This lesson follows a nanobody designed against arsenate reductase from Snodgrassella.

Target sequence: MSIRIYGISQCNTVKKARQWLIEQHISAEFIDLKKIPPTITDLQHWLTQIPKETLINSKGTTWRKLSADEKLNALSSNEAAINLMMNQPSVIKRPILVNNQRVLVGFDAQQYTEFLA

Starting nanobody: QVQLQESGGGLVQAGGSLRLSCAASERTSSIFGMGWFRQGPGKEREFAAAIEWSSGSTYYADSVKGRFTISRDNDKNTVYLQMNSLKPDDTAVYYCAAIGEDYDPDLEDPDEYAYWGQGTQVTVSS

All structures and outcomes here are computed: a structure prediction model's view of the interface decides whether a variant counts as better or worse, and no assay has tested any of them. Residues are numbered sequentially along each chain, and "the template" is the best design so far, beginning with the starting nanobody.

### L107→W in CDR3

Following L107→W, this binder is predicted to bind the target more tightly. In the template, the binder's L107 packs on the target's T61 and R64, and its backbone hydrogen-bonds with the backbone of target K59. W107 keeps that backbone bond, packs on G60 and adds a hydrogen bond to T61. Tryptophan probably helps because it combines a broad aromatic surface with a polar N–H, where leucine offers only grease.

The surroundings shift too. Binder Y59 now hydrogen-bonds to T61 instead of packing on it, D102 gains a salt bridge with R94, and D104 gains a hydrogen bond to S90. In exchange, F32 leaves T61 and E52 loses its salt bridge with K65. W107 joins the template.

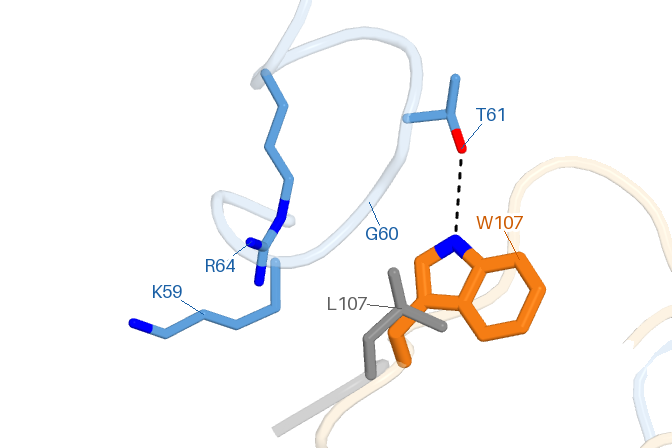
Close-up of L107→W, with the old side chain in gray, the new one in orange and target residues K59, G60, T61 and R64 in blue. Throughout, dashed lines are the polar contacts of just the one model drawn; the text follows the consensus of the predictions, so the two can differ.

### D104→E in CDR3

With D104→E, the predicted association of this binder with the target seems to deteriorate badly. D104 is a busy residue: its side chain hydrogen-bonds to the backbone of target T61 and T62 and to the side chains of T62 and S90, while its own backbone bonds to R94. For E104, the model gives no placement firm enough to list contacts.

Glutamate carries the same charge, so the likely problem is length: one extra carbon may not fit where aspartate is so closely held. The template keeps D104.

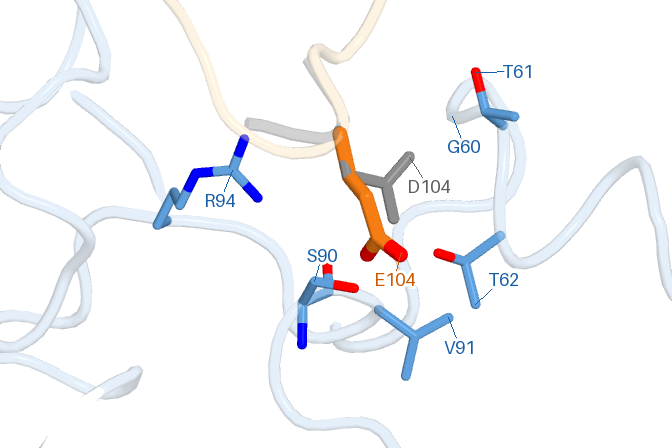
Close-up of D104→E, the variant laid onto the earlier design's pose, with target residues G60, T61, T62, S90, V91 and R94.

### E108→D in CDR3

Owing to E108→D, the complex weakens, according to the prediction. The template's E108 packs on target K59 and forms salt bridges with both K59 and R64. The position of D108 is too uncertain to assign contacts.

This substitution mirrors the previous one: again the charge stays and the length changes, now toward the shorter acid. A plausible reading is that aspartate reaches the two basic residues less easily. E108 stays.

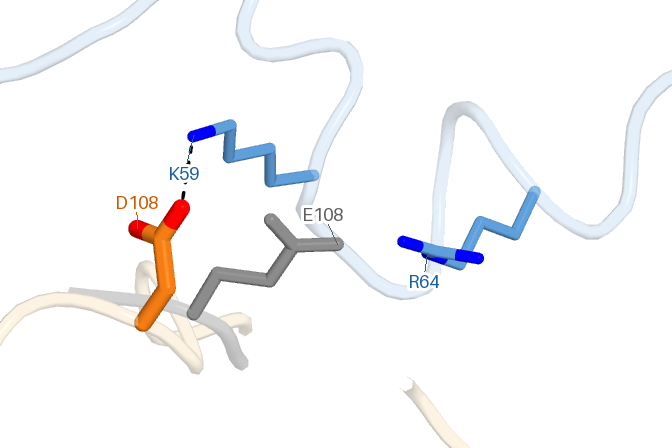
Close-up of E108→D, with target residues K59 and R64.

### D111→M in CDR3

The modeled complex suggests that D111→M, versus the template, tightens binding to the target. D111 makes a salt bridge with target K16, packs on T13, and uses its backbone to bond with N12 and T13. M111 gives up the salt bridge and the backbone bond to T13, but keeps the one to N12 and packs on T13, K16 and F107. Nearby, E112 gains a hydrogen bond to T13.

Losing a salt bridge need not be costly. Here, the wider nonpolar contact of methionine, which includes an aromatic residue, may more than repay it. M111 is carried forward.

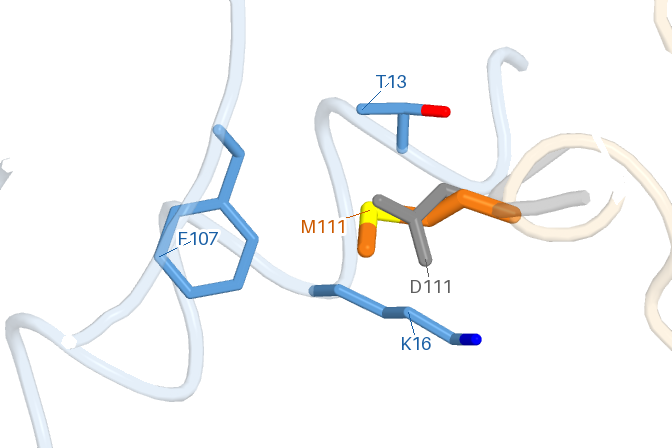
Close-up of D111→M, with target residues T13, K16 and F107.

### Y59→W in CDR2 with Y103→F in CDR3

Next to the template, the variant carrying both Y59→W and Y103→F is predicted to bind the target better. W59 still packs on target R64 but loses tyrosine's hydrogen bond to T61. F103 still packs on S90 and keeps its backbone bond to R94, but no longer packs on I8 and K34.

Elsewhere, the backbones of T58 and P105 gain hydrogen bonds to R64 and N57, while W107 loses its bond to T61 and E108 its salt bridge with R64. The new backbone bonds may contribute to the gain, but the contact changes are mixed and the trial cannot say which substitution matters. Both enter the template.

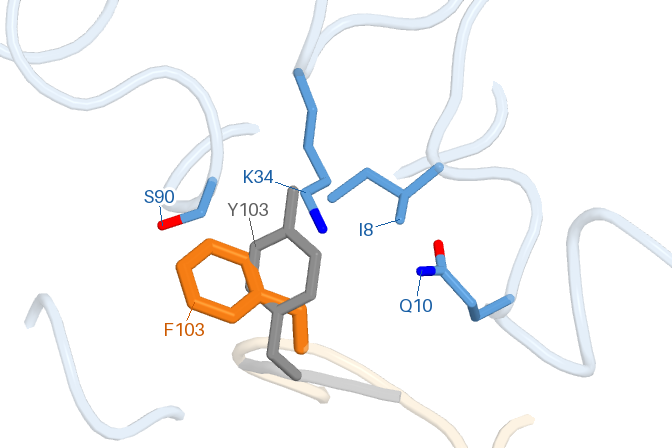
Close-up of Y103→F, with target residues I8, Q10, K34 and S90.

### E101→S in CDR3

Following E101→S, this binder is predicted to bind the target less tightly. E101 packs on target Q10, whereas S101 only grazes it. Serine's short side chain probably leaves that contact underfilled. W59 gains packing on target K59, and F103 on I8, yet these additions do not rescue the prediction. E101 stays.

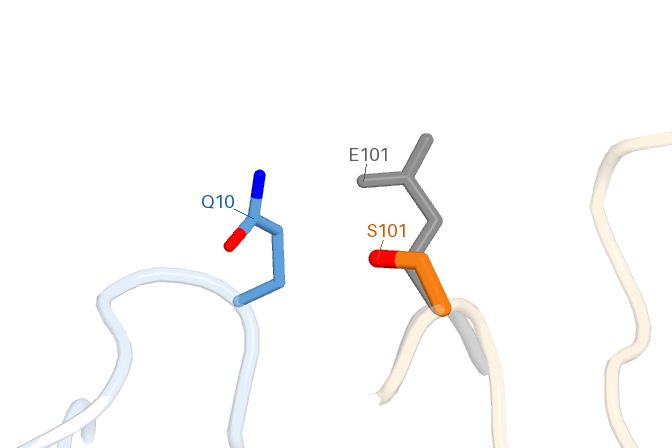
Close-up of E101→S, with target residue Q10.

### P105→F in CDR3

With P105→F, the predicted association of this binder with the target seems to deteriorate sharply. The residue's own listed contact survives: position 105 still uses its backbone to bond with target N57. The losses lie next door. D102 loses its salt bridge with R94, and F103 loses both its packing on S90 and its backbone bond to R94.

W59 gains packing on target K59, and W107 regains contact with G60 and T61, but the overall prediction is still much poorer. Phenylalanine's bulk perhaps pushes the neighboring loop residues out of place. P105 stays.

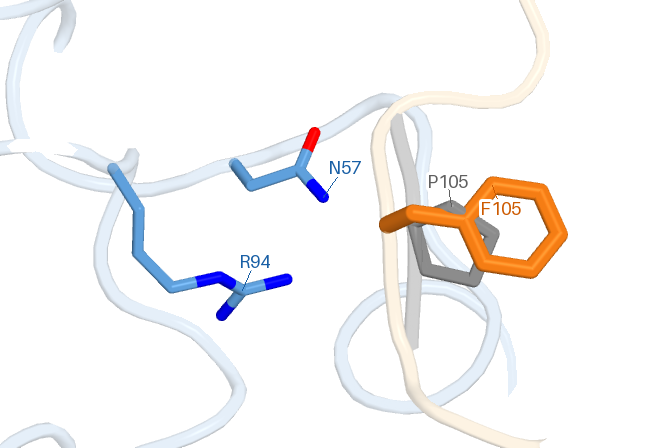
Close-up of P105→F, with target residues N57 and R94.

### Y113→G in CDR3

Owing to Y113→G, the complex is predicted to weaken greatly. Y113 makes only marginal contact with target N12, and G113 makes no steady contact at all. So small a direct loss does not explain so large an effect, but the binder's predicted pose also changes. Tyrosine's large ring may help hold the loop in shape from within the binder, a role glycine cannot fill. Y113 stays.

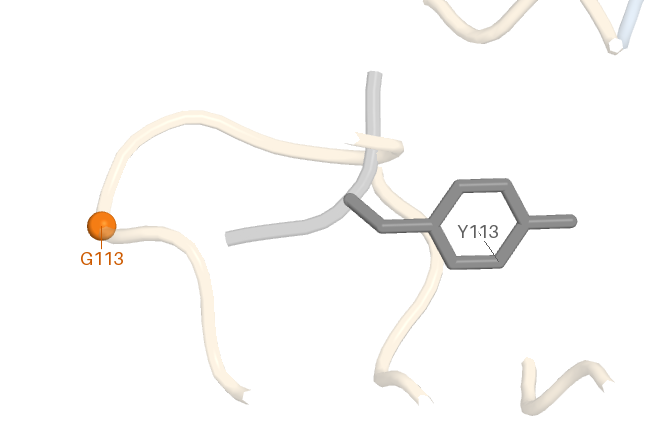
Close-up of Y113→G, the old binder laid onto the new pose, with no target residue close enough to be drawn.

### A114→Q in CDR3

The modeled complex suggests that A114→Q, versus the template, loosens binding to the target. Locally, this looks surprising: A114 hardly meets target N12, while Q114 packs on it and hydrogen-bonds to it. F103 also gains packing on I8, and the backbones of M111 and E112 gain bonds to K16 and N12.

The cost appears farther along the loop, where D102 loses its salt bridge with R94 and D104 loses its hydrogen bond to S90 and its packing there. The larger side chain may disturb those better-placed acids. A114 stays.

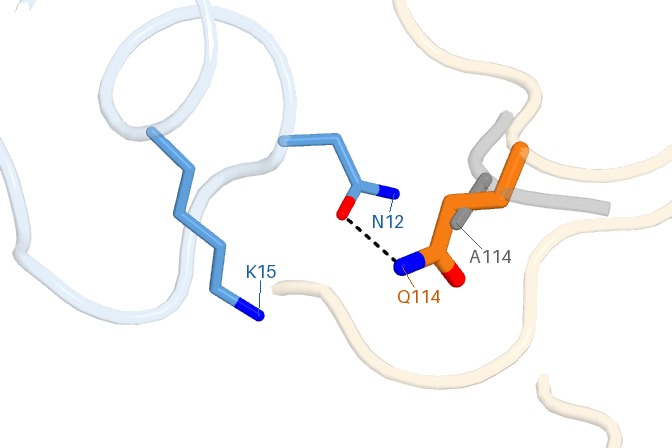
Close-up of A114→Q, with target residues N12 and K15.

### D106→G in CDR3

Next to the template, the D106→G variant is predicted to bind the target far worse. D106 packs on target K59. Glycine has no side chain with which to do so, and the model does not place G106 with confidence. The loss of a negative charge beside a lysine is a reasonable suspect. D106 stays.

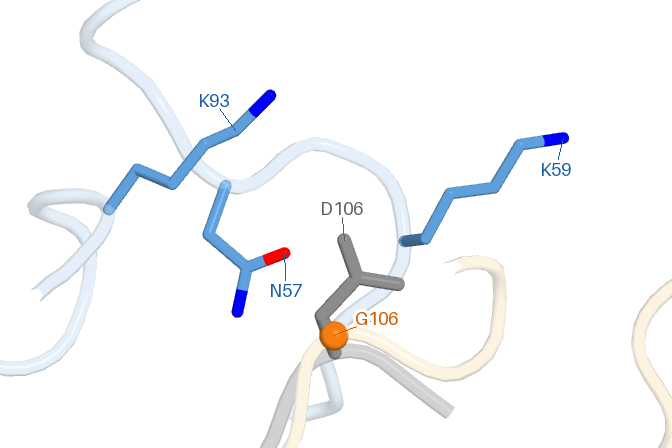
Close-up of D106→G, with target residues N57, K59 and K93.

### W59→K in CDR2

Following W59→K, this binder is predicted to bind the target much less tightly. K59 of the binder still packs on target R64, just as W59 does. However, three backbone hydrogen bonds disappear: T58 to R64, P105 to N57, and W107 to the target's own K59. F103 gains packing on I8.

Lysine places a positive charge against a positively charged arginine, and that repulsion may unsettle the surrounding contacts. W59 stays.

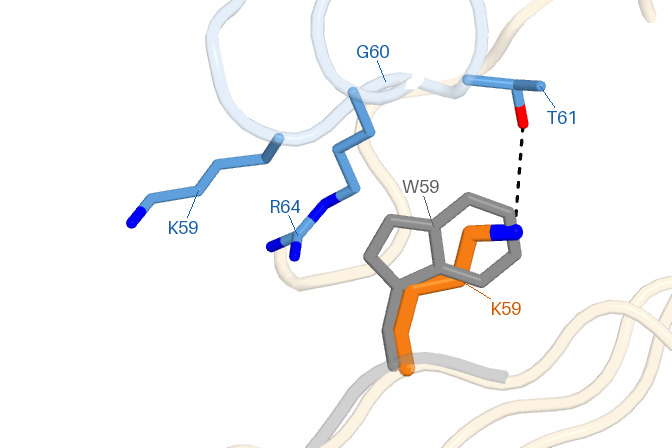
Close-up of W59→K, with target residues K59, G60, T61 and R64.

### F103→W in CDR3

With F103→W, the predicted association of this binder with the target seems to hold, at about the template's level. W103 keeps the backbone bond to target R94 and spreads its packing from S90 alone to I8, K34, P89 and S90. D104 gains packing on G60 but loses its hydrogen bond to S90.

The larger ring finds more surface, and the lost polar contact may offset that benefit. With no predicted gain, the template keeps F103.

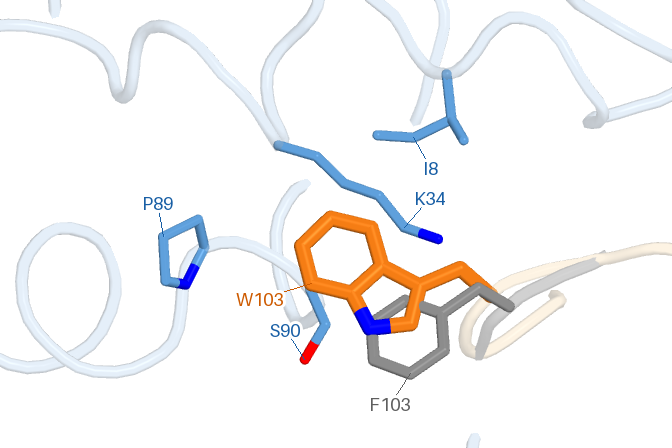
Close-up of F103→W, with target residues I8, K34, P89 and S90.

### T58→S in CDR2 with D106→Q in CDR3

Owing to T58→S and D106→Q together, the complex is predicted to weaken. S58 preserves the backbone bond to target R64. Q106 leaves K59 and packs on N57 and K93 instead.

Glutamine is polar but uncharged, so losing the acid near these lysines may hurt. Still, the two substitutions arrive together, and neither can be blamed alone. T58 and D106 stay.

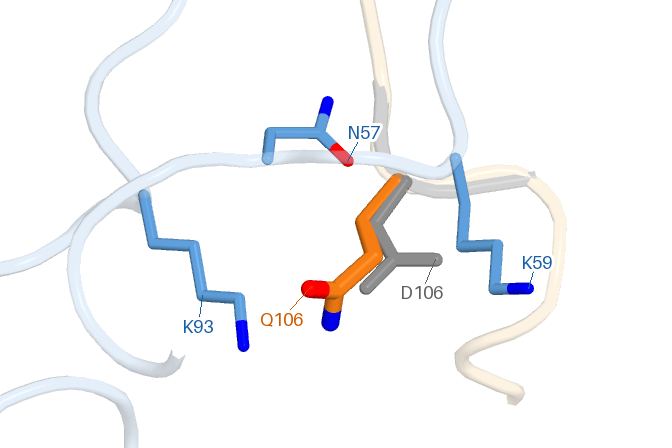
Close-up of D106→Q, with target residues N57, K59 and K93.

### W59→Y in CDR2 with M111→N in CDR3

The modeled complex suggests that W59→Y with M111→N, versus the template, loosens binding to the target considerably. Y59 packs on target R64 and gains a hydrogen bond to T61. N111 keeps the backbone bonds to N12 and T13, and its side chain bonds to K16 and to the backbone of F107, but it no longer packs on K16. P105 loses its backbone bond to N57.

More hydrogen bonds do not bring a better prediction here. Reduced nonpolar contact may be part of the reason, though the pair leaves the individual effects unresolved. W59 and M111 stay.

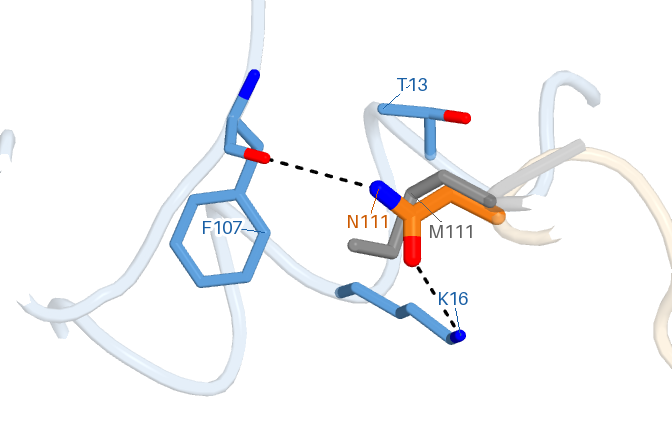
Close-up of M111→N, with target residues T13, K16 and F107.

### Y113→H in CDR3

Next to the template, the Y113→H variant is predicted to bind the target far worse. H113 loses even the marginal contact with target N12. At a distance, D102 loses its salt bridge with R94, P105 its backbone bond to N57, and M111 its backbone bond to T13.

Histidine is aromatic but smaller and more polar than tyrosine, so it may support the loop less well. Y113 stays.

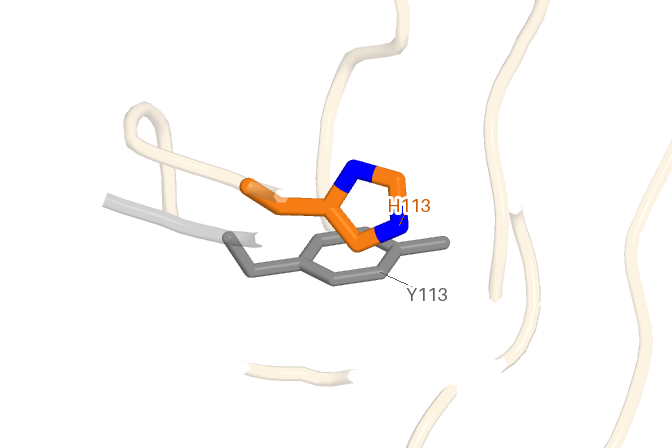
Close-up of Y113→H, with no target residue close enough to be drawn.

### The design that remains

The overall best is the template formed when Y59→W and Y103→F joined L107→W and D111→M. It is predicted to bind far better than the starting nanobody.

Final nanobody: QVQLQESGGGLVQAGGSLRLSCAASERTSSIFGMGWFRQGPGKEREFAAAIEWSSGSTWYADSVKGRFTISRDNDKNTVYLQMNSLKPDDTAVYYCAAIGEDFDPDWEDPMEYAYWGQGTQVTVSS

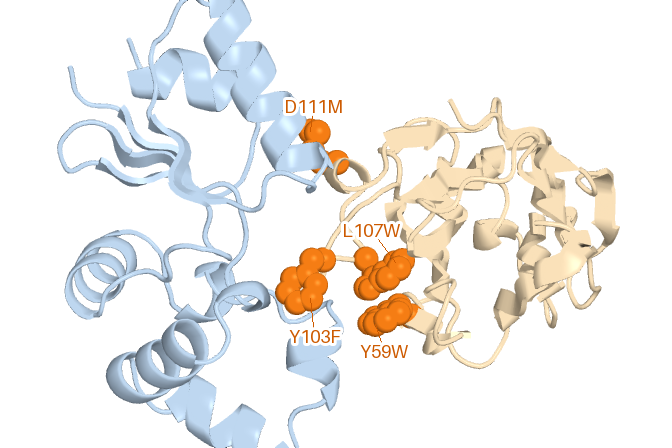
The whole final complex, with the target in pale blue, the binder in pale orange and the side chains that differ from the start as orange spheres.

### What this target wants from a binder

The predictions favor a CDR3 rich in well-placed acids. D104 is central: keep aspartate to meet T61, T62 and S90, since the longer glutamate fares far worse. At 108 the preference reverses, and glutamate suits K59 better than aspartate does. D106 also belongs near K59; glycine is strongly disfavored, and glutamine looks poorer, though it was tried only alongside T58→S. Keep E101 for its reach to Q10.

Between these acids, the predictions favor large or nonpolar side chains. Tryptophan beats leucine at 107, and methionine beats aspartate at 111 beside T13, K16 and F107. Asparagine at 111 remains a doubtful choice because it was tested only with W59→Y. At 103, phenylalanine and tryptophan perform alike. At 59, avoid lysine facing R64; tryptophan appears in the best design, but its advantage over tyrosine was never isolated.

Finally, protect the residues that touch the target little. P105, Y113 and A114 all resist the replacements tried, and the accompanying losses often fall on their neighbors, especially the D102 salt bridge with R94. Here, a new contact is worth little if it costs the loop its arrangement.